# Mutating a nanobody against a YqzH-like protein

The target was a YqzH-like protein from Bacillaceae.

Target sequence: MKNLQDAFYNWLSIKVVSNARPNDKAAQETLAYFDAVLKEDYHVEKILQIEEKEDLYYVHYMHQGEKKSMRFPKELVDFMLQAIEKEPHKYPIIE

Starting nanobody (VHH), numbered sequentially along the chain: EVQLVESGGGVVQPGGSLRLSCVASRITYFLFEMAWYRQTPGNQRDWLATIELTGSTDYADSVKGRFTVSRDNAKNTVYLQMNSLRPEDTALYYCRDEVRGYWGQGTLVTVSS

A model of the two together, with the target as the first chain:
Amino acid sequence: MKNLQDAFYNWLSIKVVSNARPNDKAAQETLAYFDAVLKEDYHVEKILQIEEKEDLYYVHYMHQGEKKSMRFPKELVDFMLQAIEKEPHKYPIIE
Amino acid sequence: EVQLVESGGGVVQPGGSLRLSCVASRITYFLFEMAWYRQTPGNQRDWLATIELTGSTDYADSVKGRFTVSRDNAKNTVYLQMNSLRPEDTALYYCRDEVRGYWGQGTLVTVSS
């Protein structure tokens, strides 16, 4: 990851997968990796919420003592989840 | 758990081109940040190129302008297009999952007359 935006994109992409598949331990482990990257490498203090509005996700977070937000097109973020839902037999849940 | 399989290596003359592929043999996990490395006998593995999930790329100076890394996320596959190959590019080529630290087995590229 070269910057904070890429780190959040990776995190959000796996976050939506993990939310849809709460028993998927591999997704949880990958989410934990990117959560650590955001906290340790980019000093994100807390992720407050993910807001869906129109065709965008908004990620609200605390950074440098301030509330900030970052937005991503849903189509780009949901690509992983959509691929899994299209062919779920190729993506078994590993608990 | 994730197996990476490189392919596309072979013998090519100087100035020629090859396209390497790296695929997760189990489609269970999507590839995030991926990289290509190469190794000659008696030397460490040298980083060549990195590609992010977004498609953003970075290259070592030694290959910039000659090598292009790309990805097809629908196929869970990363590619290395190698152009203007030189004898010095002869090596075993590896892909690496930079998130999980997994290496492939490597694919051999030989550039000779």
């Amino acid at each position: 990851m070269k910057n904070l935006q890429d780190a959040f994109y990776n995190w959000l992409s796996i976050k939506v997968v993990s939310n849809a598949r709460p028993n998927d331990k591999a997704a949880q482990e990958t989410l934990a990796y990117f959560d650590a990257v955001l906290k340790e490498d980019y000093h994100v203090e807390k992720i407050l919420q993910i807001e869906e509005k129109e065709d965008l996700y908004y990620v609200h977070y605390m950074h440098q003592g301030e509330k900030k937000s970052m937005r991503f097109p849903k189509e780009l973020v949901d690509f992983m989840l959509q691929a899994i839902e299209k062919e779920p037999h190729k993506y078994p849940i590993i608990e | 758990e994730v197996q990476l399989v490189e392919s596309g290596g072979g013998v090519v003359q100087p100035g020629g081109s090859l396209r390497l592929s790296c695929v997760a043999s189990r489609i269970t996990y999507f590839l995030f940040e991926m990289a290509w490395y190469r190794q000659t006998p008696g030397n460490q593995r040298d980083w060549l190129a990195t590609i992010e999930l977004t498609g953003s790329t970075d290259y070592a100076d030694s290959v910039k302008g000659r090598f292009t890394v790309s990805r097809d996320n629908a196929k869970n596959t990363v590619y290395l297009q190698m152009n203007s190959l030189r004898p010095e590019d002869t090596a075993l080529y590896y892909c690496r999952d930079e998130v999980r630290g997994y290496w492939g087995q490597g694919t051999l590229v030989t550039v000779s007359s």

All structures and effects described here were computed, so every outcome is a prediction and none is a laboratory measurement.

## CDR2 and the target's N-terminal region

The first candidate carried E52P and T57N in the binder's CDR2. E52 had hydrogen-bonded to the backbone of target M1 while lying near the similarly charged D6, and the backbone of T57 had hydrogen-bonded to target K2. What followed for predicted binding was severe impairment, and the starting design was kept. No reliable bound arrangement emerged. Proline has no polar side chain and constrains a loop, which may have disrupted this polar attachment, although T57N could also have contributed.

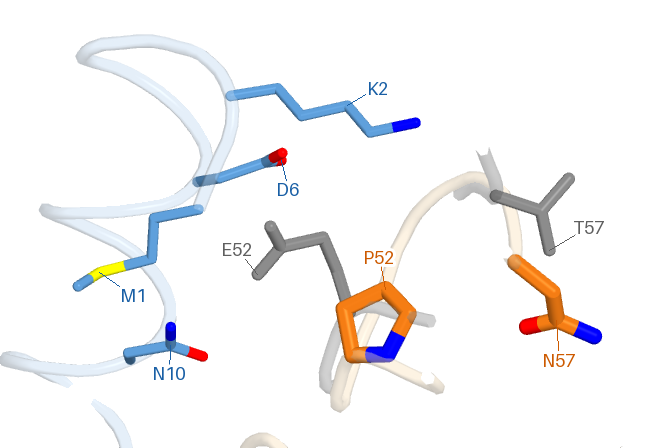
E52P and T57N near target M1, K2, D6 and N10, with old side chains in gray, new ones in orange and target residues in blue. Dashes in these pictures mark polar contacts in a single prediction; the text counts only contacts that most of the models share.

The next candidate combined E33M in CDR1 with T54A. Binder E33 had also hydrogen-bonded to the target's M1 backbone, while T54 had rested against target Y9. Compared with the starting design, it showed a loss of predicted affinity. A54 still touched Y9, but M33 merely lay against M1. The missing hydrogen bond was a plausible cause, since methionine is a poor partner for backbone polar groups.

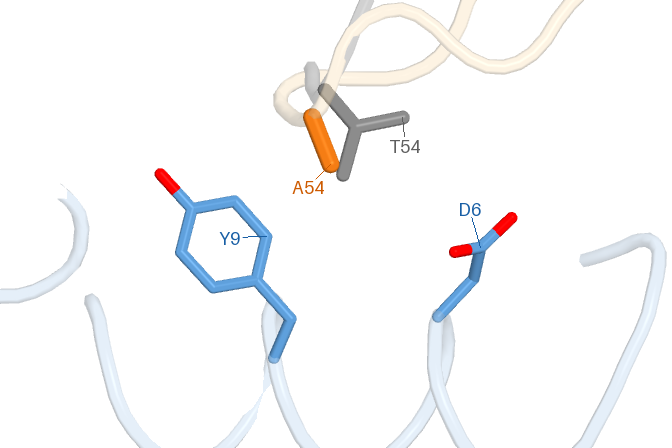
T54A beside target D6 and Y9.

## CDR1 at the target's helices and its CDR2 neighbors

Y29T and F32Y both altered CDR1. Binder Y29 had made no consistent contact, whereas F32 had nestled among target N10, I14, T30, F34 and M80. The pair left the nanobody a weaker binder in the prediction. T29 reached target I14 and A27, and binder T28 met A26, but Y32 lost I14. Binder I27 and D58 also parted from target K90 and K2, respectively. Tyrosine's hydroxyl may have fitted poorly in this largely nonpolar site.

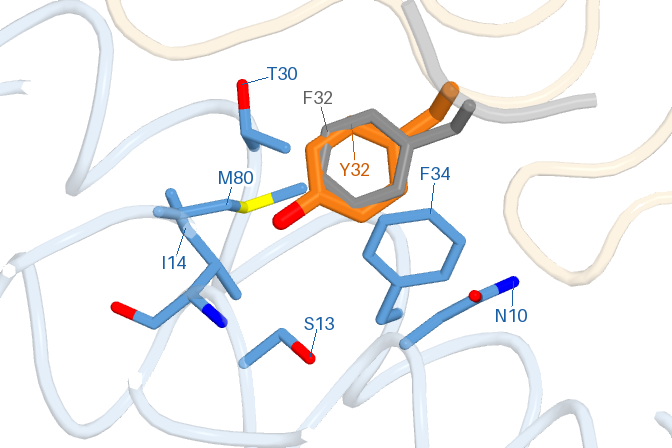
F32Y among target N10, S13, I14, T30, F34 and M80.

Y29V was then paired with T54F, replacing the binder tyrosine that lacked a regular partner and the threonine beside target Y9. Here the mutations sharply lowered predicted binding. The complex could not be modelled with confidence. A phenyl ring might have crowded Y9, or valine might have supported CDR1 less well than tyrosine.

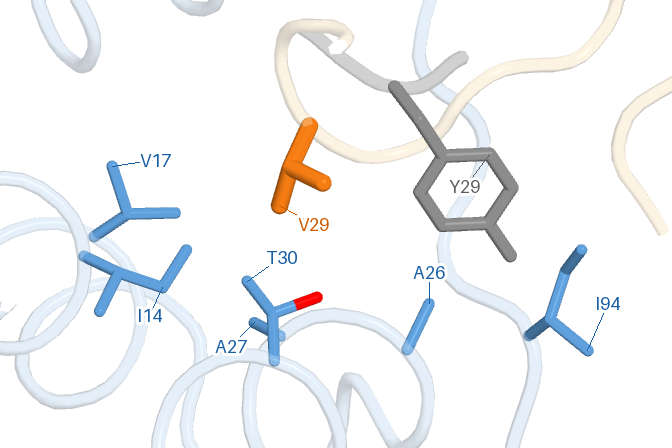
Y29V with target I14, V17, A26, A27, T30 and I94.

Another candidate joined Y29I to D58Y, whose original aspartate had lain against target K2. This variant was predicted to be a worse binder than the starting design. Its placement was uncertain, so contacts offered no explanation, though removing a negative charge beside a lysine could have been unfavorable.

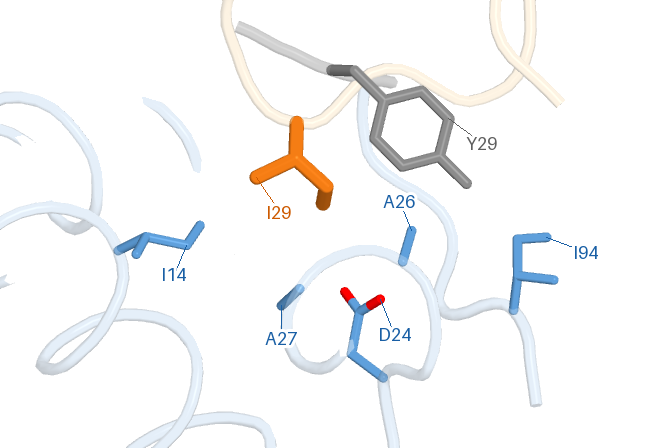
Y29I with target I14, D24, A26, A27 and I94.

The binder was next changed by Y29E and F32N, which put polar residues in place of the unengaged tyrosine and the ring lying among target I14, F34 and M80. The computed result was a major impairment of binding, with no dependable structure for the complex. Asparagine is smaller and more polar than phenylalanine and probably could not cover the same greasy surface.

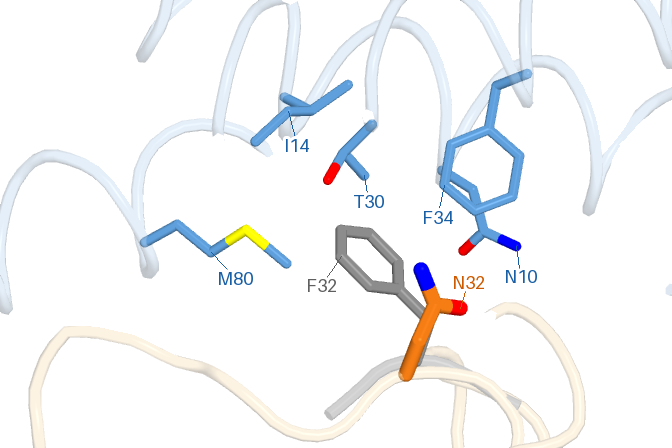
F32N, overlaid on the earlier design's pose, with target N10, I14, T30, F34 and M80.

F32D came with L53V, shortening a binder leucine that had leaned on target Y9 and again replacing the ring beside F34 and M80. Relative to the starting design, this candidate showed a large loss of predicted affinity. It had no trustworthy docking position. Burying a carboxylate among nonpolar groups is costly because it must shed its water, and valine may also have fallen short of Y9.

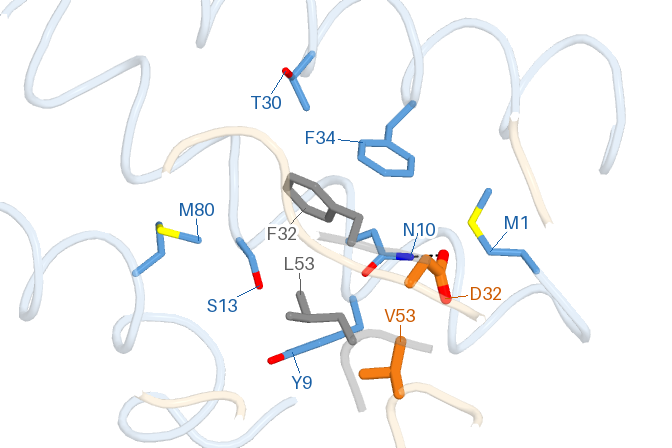
F32D and L53V with target M1, Y9, N10, S13, T30, F34 and M80.

F32P and L53I altered the same two binder residues, which had contacted the target's F34 and M80 patch and its Y9. They left the nanobody a much weaker predicted binder, again without a settled arrangement. Both replacements were nonpolar, so shape may matter as well as greasiness: proline lacks phenylalanine's reach, and isoleucine branches closer to the backbone than leucine.

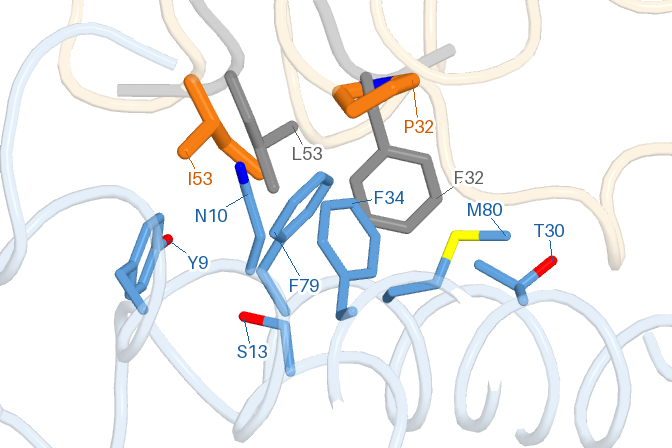
F32P and L53I with target Y9, N10, S13, T30, F34, F79 and M80.

F32D was also combined with D58E, which lengthened the binder's acidic side chain next to target K2. Together they lowered predicted binding steeply, and no convincing complex formed. D58E preserved the charge, so suspicion fell on F32D, shared with an earlier candidate, although it was never tested alone.

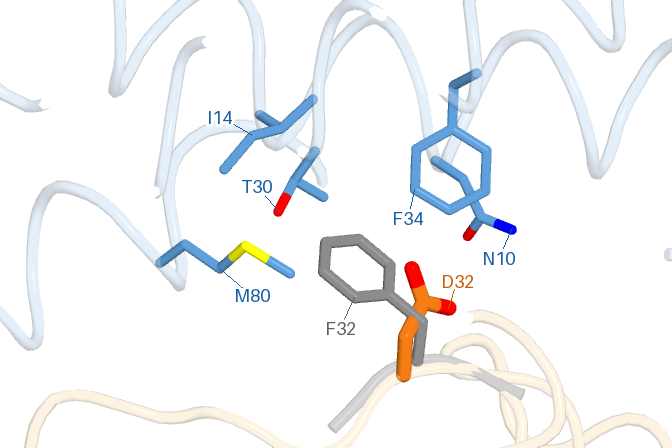
F32D, overlaid on the earlier design's pose, with target N10, I14, T30, F34 and M80.

## The polar rim around M1 and the CDR1 aromatics

E52L and T57Y replaced binder residues that had hydrogen-bonded to target M1 and K2. The variant was a worse binder than the starting design, according to the prediction, and its position was unresolved. Leucine removed the negative charge near target D6 but could not hydrogen-bond through its side chain, which may have outweighed any relief. The bulky tyrosine was another possible cause.

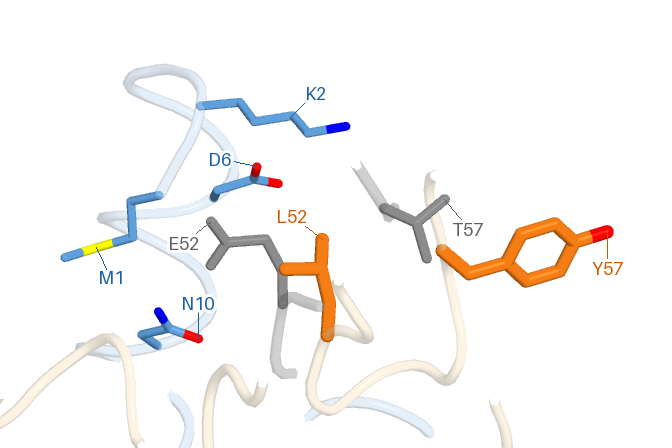
E52L and T57Y near target M1, K2, D6 and N10.

The binder was then changed by Y29N and F32L. Of the original residues, only F32 had consistently touched the target, including I14, F34 and M80. A heavy impairment of predicted binding followed, with no credible bound structure. Leucine is hydrophobic but may not fill a site suited to a flat ring; the effect of Y29N could not be separated.

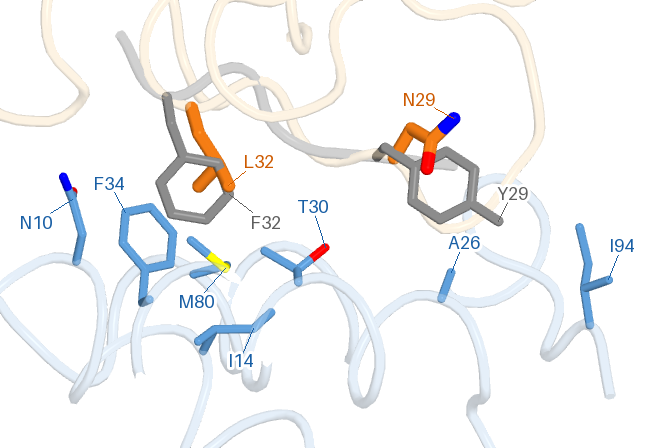
F32L and Y29N with target N10, I14, A26, T30, F34, M80 and I94.

Y29F removed a hydroxyl from the binder tyrosine that had no steady partner, and E33F replaced a glutamate bonded to target M1. Against the starting design, still the best design so far, the candidate lost predicted affinity. Its binding geometry stayed uncertain. Like methionine, phenylalanine at position 33 would have left the M1 backbone short of a polar partner.

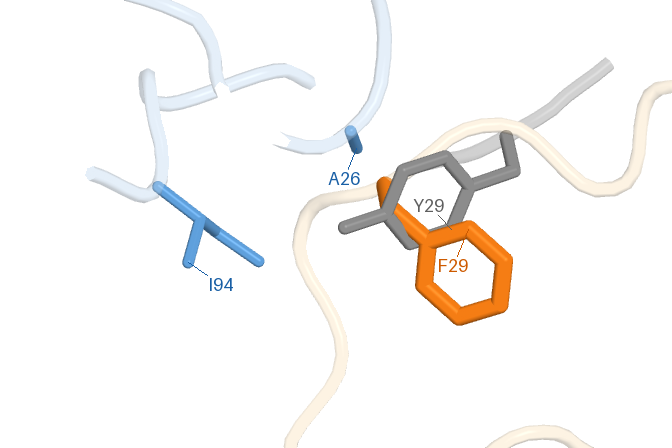
Y29F with target A26 and I94.

## CDR1 beside K90 and Y91

I27R was tried with T54A. Binder I27 had rested on target K90 and Y91, and T54 on Y9. The two mutations left the nanobody a stronger predicted binder, and both were carried forward. R27 kept both contacts despite the nearby positive charge of K90, A54 still touched Y9, and binder L53 gained target N10 and F79. Arginine's long chain can pack while its charged tip stays exposed, and alanine may have let L53 settle closer. T54A had earlier accompanied a loss alongside E33M, so its own contribution remained unclear.

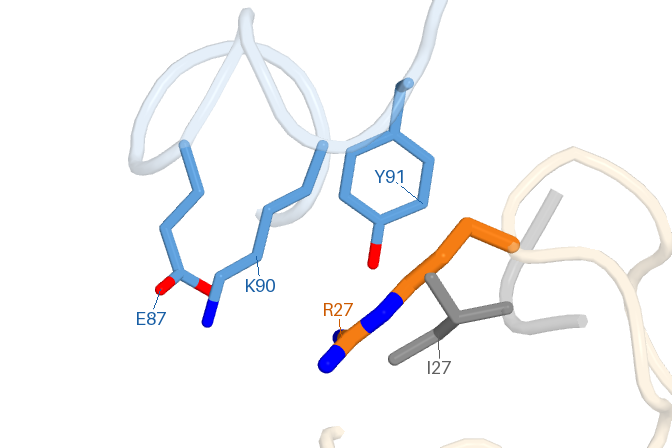
I27R beside target E87, K90 and Y91.

On this new background, R27I restored the isoleucine in place of the arginine lying on target K90 and Y91, while R100K altered a CDR3 residue hydrogen-bonded to target T30. Here the mutations lowered predicted binding and were discarded. K100 kept the bond, but I27 touched only K90, and binder L53 lost target N10. This suggested that arginine was useful at position 27, without excluding a cost from R100K.

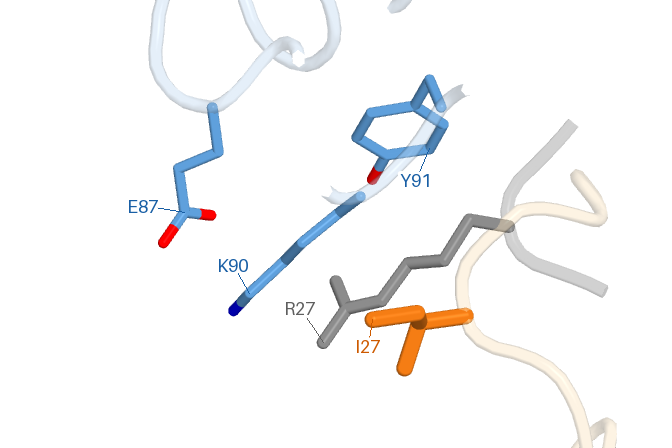
R27I beside target E87, K90 and Y91.

F30V shrank a binder ring that had covered target M80, I84 and Y91. Its companion, E52K, reversed the charge of a residue that now touched target M1 and hydrogen-bonded to the K2 backbone, near D6. The variant was a far worse predicted binder than the best design so far and could not be placed reliably. Lysine might have complemented D6, but any such benefit was probably outweighed by lost ring packing or altered hydrogen bonding.

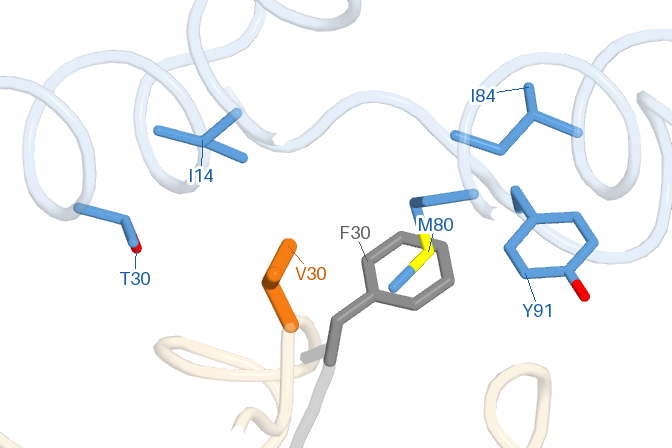
F30V with target I14, T30, M80, I84 and Y91.

## Both flanks of the interface and CDR3

The binder was changed by E52Q, at the glutamate contacting target M1 and K2 near D6, and by V99I, at a CDR3 valine against target Y33 and F34. What followed was enhanced predicted binding, and this became the best design so far. Q52 hydrogen-bonded to the M1 backbone and touched both M1 and K2, while I99 retained Y33 and F34. Glutamine plausibly preserved reach and polarity without repelling D6, and isoleucine may have filled its site better; neither was tested separately. In this design, binder R27 also formed a salt bridge with target E87 and a hydrogen bond to Y91.

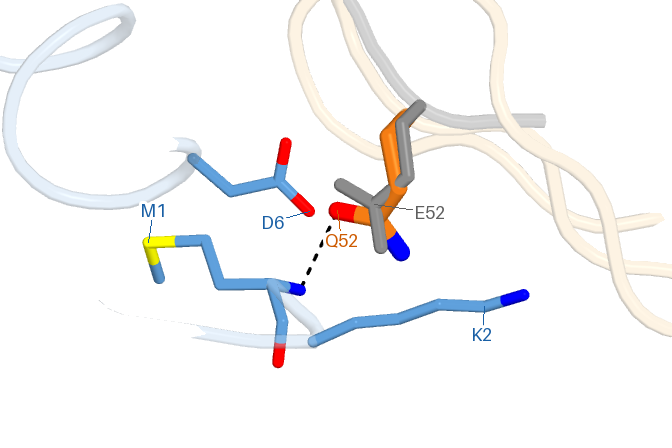
E52Q near target M1, K2 and D6.

E33V and Q52D then replaced both binder side chains that had hydrogen-bonded to the target's M1 backbone. In comparison to the best design so far, the candidate showed a steep loss of predicted affinity. No arrangement was dependable. Valine could not make the bond, and aspartate was shorter and brought back a negative charge near D6, so both attachments may have suffered.

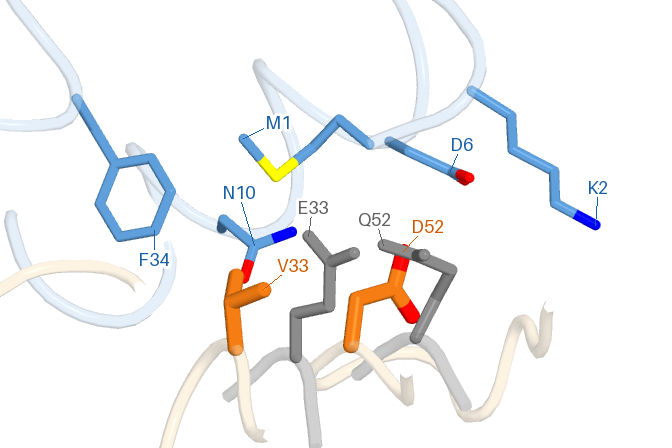
Q52D and E33V with target M1, K2, D6, N10 and F34.

R27N and F32G replaced the binder arginine engaging target E87, K90 and Y91 and the ring among I14, F34 and M80. They left the nanobody a weaker binder in the prediction. It sat differently on the target, with N27 against A26 and G32 making no lasting contact. Losing two anchors probably allowed the shift.

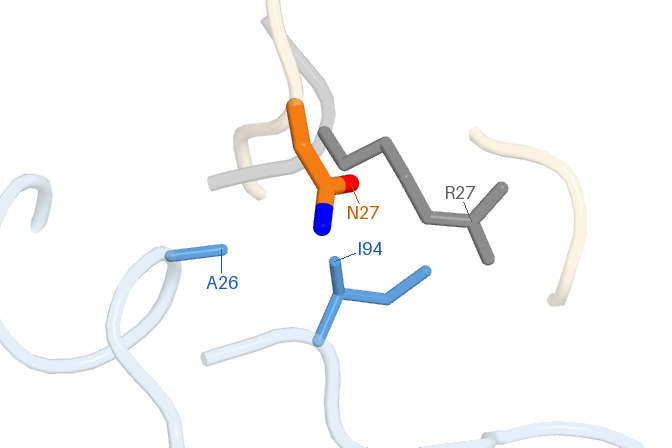
R27N with target A26 and I94, with the earlier binder overlaid on the new pose.

F30N and L53F altered the binder ring on target M80, I84 and Y91 and the leucine now touching target Y9, N10, F79 and M80. Here the mutations greatly lowered predicted binding, leaving no confident model of the complex. Asparagine probably suited the nonpolar patch poorly, and phenylalanine may have been too bulky for the leucine's place.

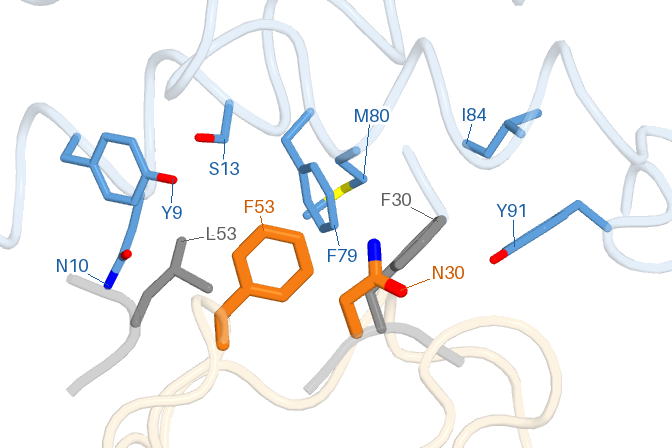
L53F and F30N with target Y9, N10, S13, F79, M80, I84 and Y91.

## What the target wants from a binder

The best design overall carried I27R, E52Q, T54A and V99I. It was predicted to bind far better than the start, although its modelled interface was only moderately confident.

Final sequence: EVQLVESGGGVVQPGGSLRLSCVASRRTYFLFEMAWYRQTPGNQRDWLATIQLAGSTDYADSVKGRFTVSRDNAKNTVYLQMNSLRPEDTALYYCRDEIRGYWGQGTLVTVSS

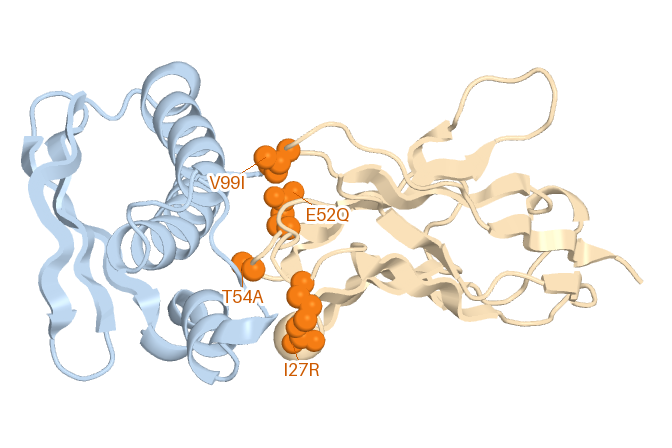
The final complex, with the target in pale blue, the binder in pale orange and side chains that differ from the start as orange spheres.

The predictions favored a hydrophobic center: binder F32 against target I14, F34 and M80, F30 against M80, I84 and Y91, and L53 against Y9 and F79. Binder I99 extended this surface to target Y33, with a small A54 beside Y9 and framework N73 on F79.

At the edges, they favored long polar side chains. Binder E33 and a neutral Q52 held the target's M1 backbone, helped by the T57 backbone bonding to K2. R27 engaged target E87 and Y91, and R100 bonded to T30.

Mutations came in pairs, so these preferences were inferences. With that limit, the predictions argued against replacing F30, F32 or L53, putting nonpolar residues at 33 or 52, placing an acid near target D6, or adding bulk at 54. Every candidate that changed binder Y29 also fared worse, so its lack of steady target contact was no assurance that it could be freely mutated.